Substitutions in a minibinder against a bacterial putative endonuclease

The target is a putative endonuclease from bacteria.

Target sequence: MKTSYVYILTNKYRTTFYIGITSELTKRIAEHQLGKGSLFTAKYNLKYLIYYEEFLDIQQAIKREKQLKSWKKDWKIDLVKKKNPELKTIELI

Starting binder sequence: NNEEIKKEMKENVIELAVEIVKMEKEGKITKKKSKRFVNRLAKDIIAIVEDGIIIVSGDFDNPEDEDEPIDDEYVPIVDEFEKEVKKRLQ

Backbone model:
């Protein structure tokens, strides 16, 4: 059983948002910061973590990510702003 | 400013579309995948025009939502996007 995460990245302007899942959040964020995440995140300069949710396993994270995909754009942004109203970068320790 | 940010966002989307079409021509991705990715990028252009906000999902192979048609009212925007991509491939 491995802790898994749904996370949201953004660019410096906070105008583009990427929803991802991983079981190794710190490593995955570091990959994105180096431009090694995906073709789309590299091209869109999505390097700043602004939100995450923790789950007991990957299947729960997959279910949550599918739920979020079905939401309206404004609902996704409102979700983040409830916990992070200024869309500040989250630093992982 | 907002209009300069939108212009930069549009430029990034167009460059990515050109890269995807080149990958298809080189056989690195299938024509079906290329069409899905370019259609997704057309929706990103529409989002920039409407409110300047793009949402990207991480699973490009997800069959559930990537083939949805673009509403007819956006055809002029999509046409202009496709013209620019073709121009850069010449």
């Amino acid at each position: 059983m491995k802790t898994s995460y749904v996370y949201i990245l953004t660019n410096k302007y906070r105008t583009t948002f990427y929803i991802g899942i991983t079981s190794e959040l710190t490593k995955r964020i570091a990959e994105h910061q180096l431009g090694k995440g995906s073709l789309f995140t590299a091209k869109y300069n999505l390097k700043y973590l602004i939100y995450y949710e923790e789950f007991l396993d990957i299947q729960q994270a997959i279910k949550r990510e599918k739920q979020l995909k079905s939401w309206k754009k404004d609902w996704k942004i409102d979700l983040v702003k409830k916990k992070n109203p200024e869309l500040k970068t989250i630093e992982l320790i | 400013n907002n209009e300069e940010i939108k212009k930069e966002m549009k430029e990034n989307v167009i460059e990515l579309a050109v890269e995807i079409v080149k990958m298809e021509k080189e056989g690195k991705i299938t024509k079906k995948k290329s069409k899905r990715f370019v259609n997704r990028l057309a929706k990103d252009i529409i989002a920039i025009v409407e409110d300047g906000i793009i949402i990207v999902s991480g699973d490009f192979d997800n069959p559930e939502d990537e083939d949805e048609p673009i509403d007819d009212e956006y055809v002029p925007i999509v046409d202009e996007f496709e013209k620019e991509v073709k121009k850069r491939l010449q």

All structures are computer models, and every effect on binding is predicted from them rather than measured.

1. The binder variant I5E/N12I/S57Y loses predicted binding strength against the starting design, the initial reference. E5 still rests on target Y13, and I12 meets target K43 and Y44 more closely than N12 does. In the binder's strand, S57 packs only on target K69, whereas Y57 also reaches I19 and hydrogen-bonds to K76. These added contacts do not explain the loss, and the substitutions are dropped.

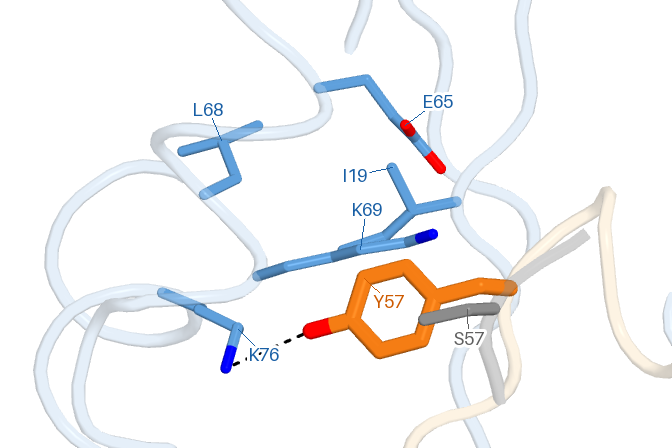
Binder S57Y near target I19, K69 and K76, with the old side chain gray, the new one orange and target residues blue. Each close-up shows one of several predicted models, with close polar atoms joined by dashes; the text counts only contacts that most of the models share.

2. Predicted affinity after I5F/F37Y/L41A stands far below that of the reference. Originally, I5 in the binder's first helix touches target Y13, while F37 and L41 in its second helix lie against target F40. The variant cannot be placed reliably, so thinner nonpolar cover for F40 is only a possible cause.

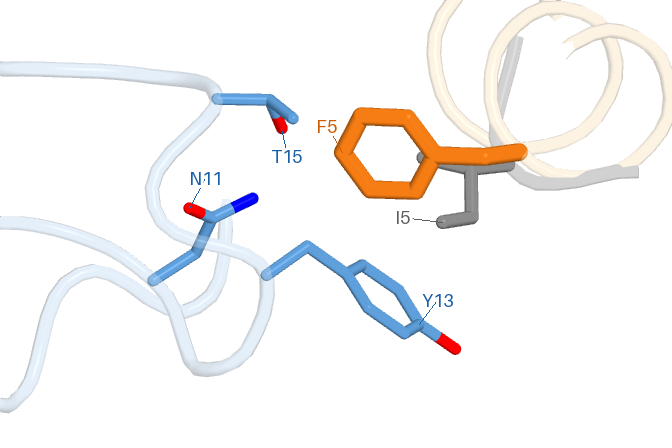
Binder I5F, overlaid on the reference pose, near target N11, Y13 and T15.

3. Relative to the reference, N12F/I53S greatly weakens the modelled association. Binder N12 only grazes the target, but loop residue I53 fits against target T15, F17 and K73. Small, polar serine probably cannot replace that packing, although no dependable complex emerges and N12F may contribute.

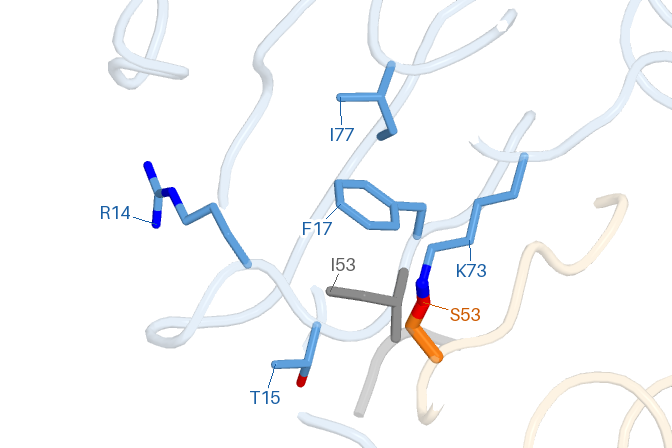
Binder I53S beside target T15, F17 and K73.

4. For the M9H/L16V variant, expected affinity falls sharply from the reference. Both sites are in the first helix, where M9 contacts target T15 and L16 lies among target L39, F40, K43 and Y44. Valine is shorter and less suited to helices, and histidine is more polar than methionine. Either could matter, but the variant's placement is uncertain.

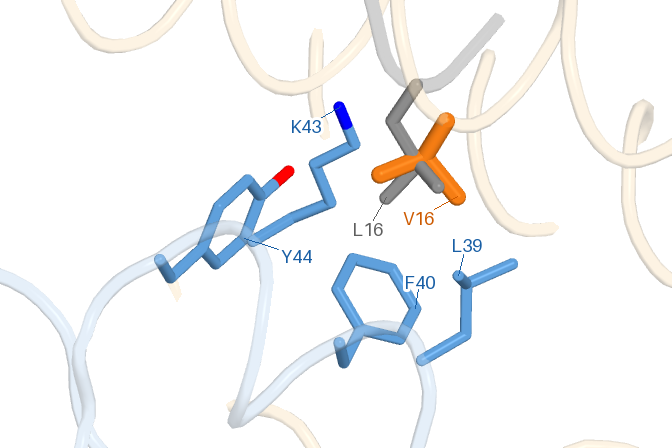
Binder L16V among target L39, F40, K43 and Y44.

5. The interaction made by the D61E/D65E variant keeps roughly the predicted strength of the reference. Binder loop position 61 has no lasting contact with either side chain, and position 65 loses only a glancing approach to target K69. Lengthening these peripheral acids seems to matter little, and the starting design remains the reference.

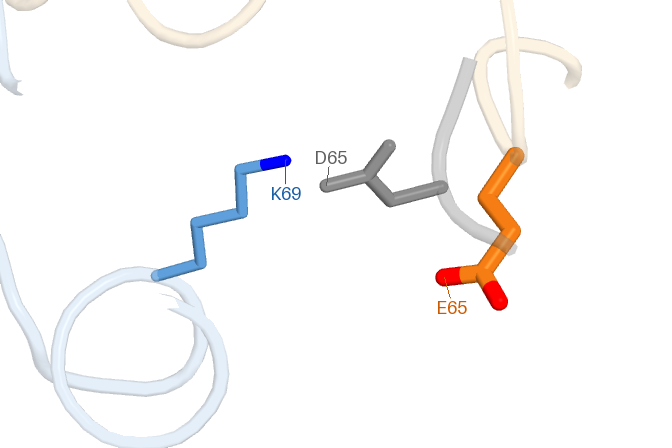
Binder D65E with target K69.

6. Computed affinity after F37L/V56I stands above that of the reference. L37 preserves the contact with target F40. Like valine, I56 forms backbone hydrogen bonds with F17 and I19 of the target's strand and rests on target Y18 and Y44. Its extra carbon may fill this aromatic patch better, but neither substitution is isolated. Binder D59 also gains a salt bridge to target K69 while nearing the like-charged E65. This variant becomes the reference.

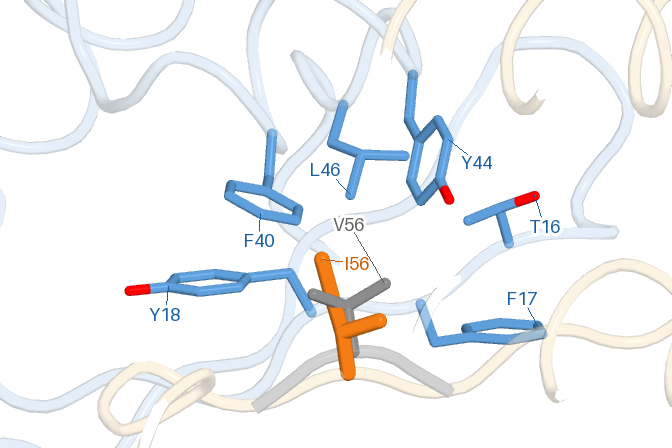
Binder V56I near target F17, Y18, F40 and Y44.

7. Relative to the new reference, E24Y/S57D leaves the predicted association about the same. Position 24 in the first helix makes no stable contact before or after. D57 packs against target K69 and forms a salt bridge with K76, but binder D59 loses both its bridge to K69 and its approach to target E65. The changes may cancel, and neither substitution is kept.

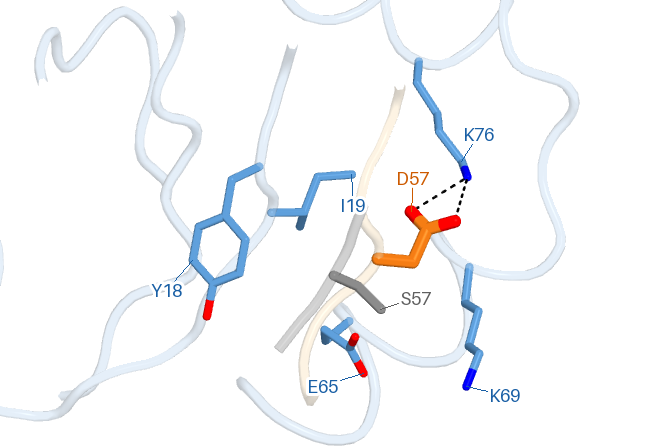
Binder S57D near target E65, K69 and K76.

8. For the E15D/I56K/D65S variant, modelled affinity stays about level with the reference. Binder positions 15 and 65 lose salt bridges to target K43 and K69, respectively. K56 keeps the backbone pairing but shifts from target Y18 and Y44 to F40, which loses contact with binder I20, L37 and L41. Lysine's long hydrocarbon stem may compensate, though the contacts do not fully explain this tolerance. The reference is unchanged.

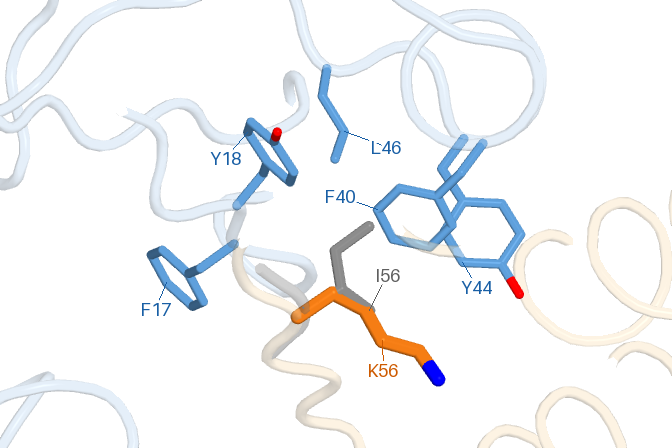
Binder I56K among target Y18, F40 and Y44.

9. The interaction made by the D51Q/I54N/S57H variant loses much predicted strength against the reference. In the loop before the strand, Q51 replaces a salt bridge to target K73 with a hydrogen bond. N54 retains backbone bonds to target T15 and F17 but makes a nonpolar strand position polar. H57 adds hydrogen bonds to target E65 and K76. Lost charge, lost hydrophobicity or bulk at 57 could each be responsible.

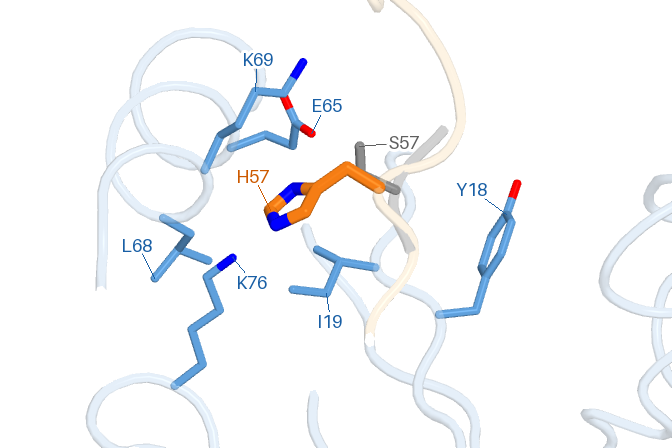
Binder S57H beside target I19, E65, K69 and K76.

10. Expected affinity after M9L/F60L stands far below that of the reference. Binder M9 sits against target T15, which the branched L9 hardly reaches, and binder I53 also loses that contact. Loop residue L60 still meets target F40. Looser packing around T15 is a plausible cause, though F60L cannot be excluded.

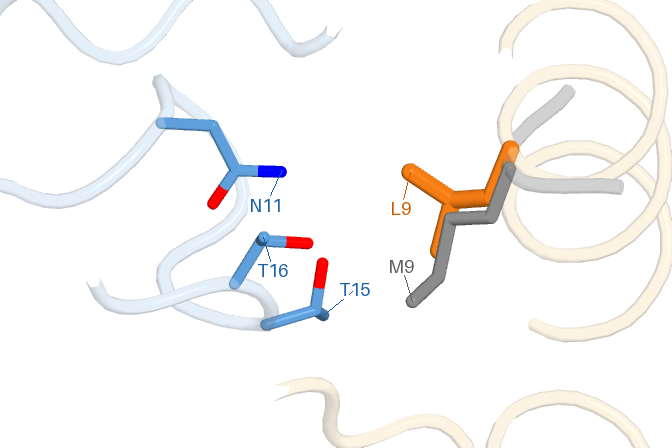
Binder M9L near target N11, T15 and T16.

11. Relative to the reference, E8A/I56M greatly weakens the computed association. In the first helix, alanine gives up the hydrogen bond and packing that E8 makes with target Y13. M56 keeps the strand contacts and adds target F40, while binder D59 loses its bridge to target K69. Releasing Y13 may be costly, as may methionine's flexibility.

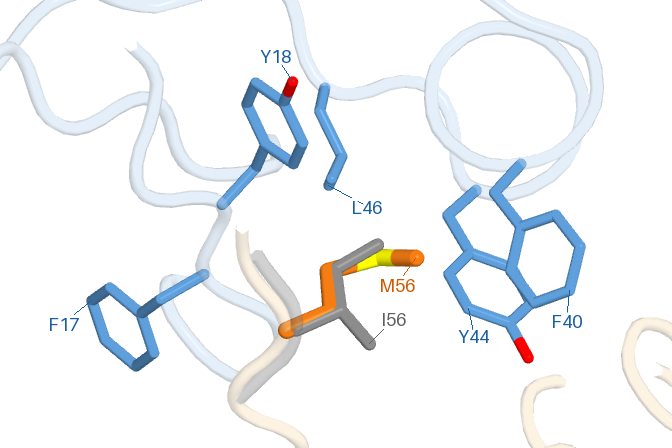
Binder I56M with target Y18, F40 and Y44.

12. For the I53M/I56V variant, predicted affinity falls steeply from the reference. M53 keeps its packing on target F17 and backbone bond to K73, but trades packing on T15 and K73 for I77. V56 restores the starting residue with strand pairing intact. Isoleucine may fit position 53 better, although the reversion may also surrender part of the earlier gain.

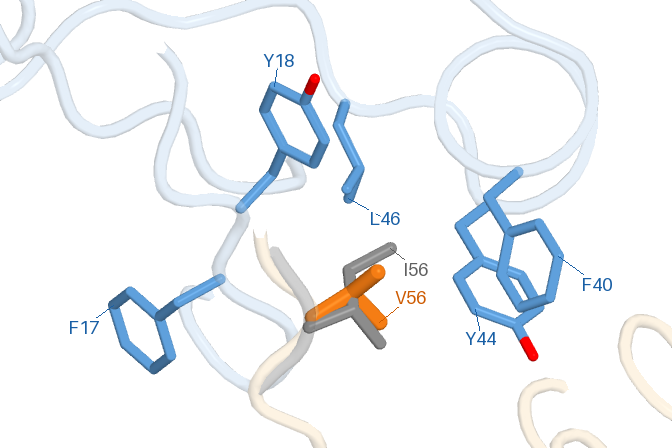
Binder I56V beside target Y18, F40 and Y44.

13. The interaction made by the I55G/I56A variant is predicted to be far weaker than that of the reference, and its geometry is unresolved. The two binder isoleucines cover target F17, Y18, I19, Y44, K73 and K76. Truncating them probably removes this packing and, particularly with glycine, destabilizes the strand.

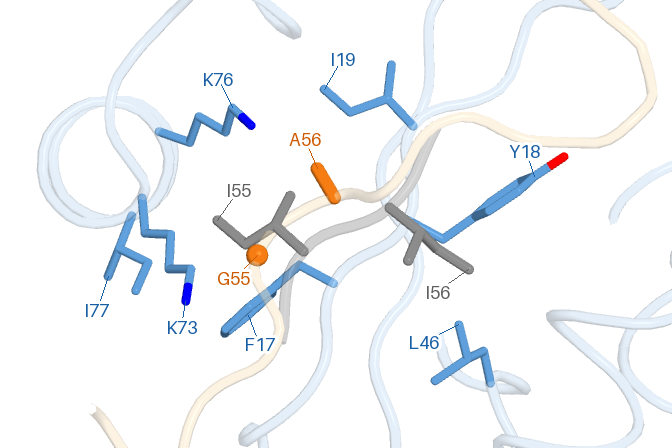
Binder I55G and I56A near target F17, Y18, I19, K73 and K76.

14. Modelled affinity after I5T/E19R stands far below that of the reference. T5 still touches target Y13, but binder E8 loses its hold on that ring. Further along the helix, R19 contacts target L39 in place of the salt bridge from E19 to target K43. Both the charge reversal and the disturbance at Y13 are plausible causes.

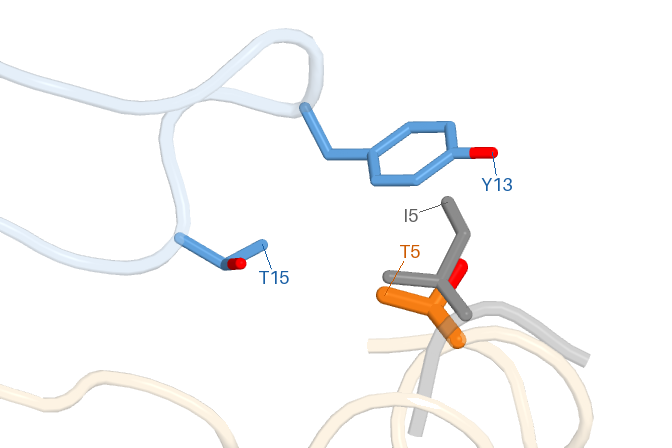
Binder I5T beside target Y13 and T15.

15. Relative to the reference, I5Y/L41E/I54M greatly weakens the predicted association. Binder I5, L41 and I54 originally rest on target Y13, F40 and T16, respectively. A carboxylate beside F40 is likely unfavorable, but with three substitutions and no trustworthy binding geometry, the cause remains open.

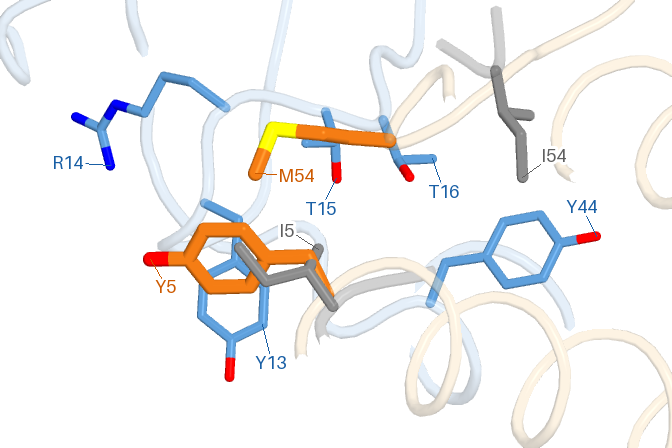
Binder I5Y and I54M, overlaid on the reference pose, near target Y13, T15, T16 and Y44.

16. For the S57D/F60P/D61E variant, computed affinity rises above the reference. Where S57 only brushes the target, D57 packs against I19 and K69 and forms a salt bridge with K76. P60 keeps the contact with target F40, and E61 skims target S38 and L39. F40 gains binder R40 and I56 as neighbors but loses I20. S57D and D61E each appeared earlier in variants with little net change, so proline may help by stiffening the loop, but its effect is not isolated. All three substitutions are kept.

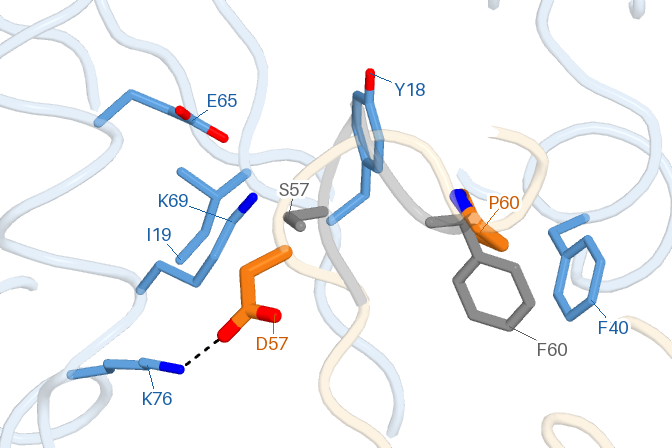
Binder S57D and F60P near target I19, F40, K69 and K76.

The best design is variant 16, which carries F37L, V56I, S57D, F60P and D61E and is predicted to bind far better than the start.

Final binder sequence: NNEEIKKEMKENVIELAVEIVKMEKEGKITKKKSKRLVNRLAKDIIAIVEDGIIIIDGDPENPEDEDEPIDDEYVPIVDEFEKEVKKRLQ

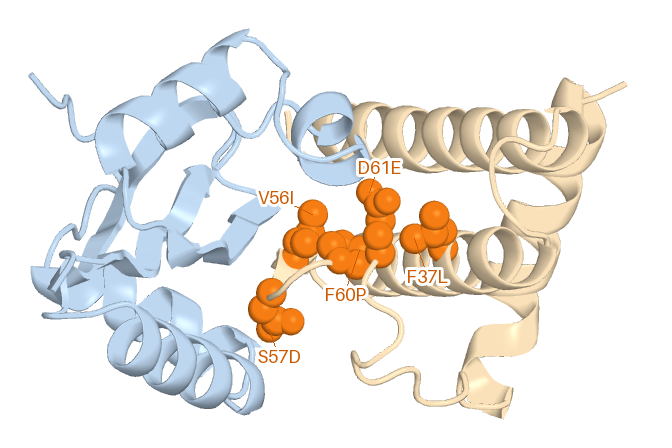
The final complex, with the target pale blue, the binder pale orange and side chains that differ from the start as orange spheres.

The predictions favor a binder whose strand pairs with target T15, F17 and I19 through the backbone of positions 54 and 56, with isoleucines from 53 to 56. Lysine at 56 is tolerated in one combination. They also favor nonpolar cover for target F40 from binder L16, L37, L41 and P60, and a first helix offering I5 and hydrogen-bonding E8 to target Y13 and M9 to target T15. Binder acids meet the target's lysines: E15 and E19 pair with K43, D51 with K73, D57 with K76 and D65 with K69, though the bridges from 15 and 65 appear dispensable.

The predictions disfavor variants that truncate the strand, replace I5, M9, I53 or I54, shorten L16, shrink or charge L41, remove the acids at 8, 19 or 51, or put a ring at 57, even when it adds contacts. Because every variant combines substitutions, these preferences at single positions remain inferences.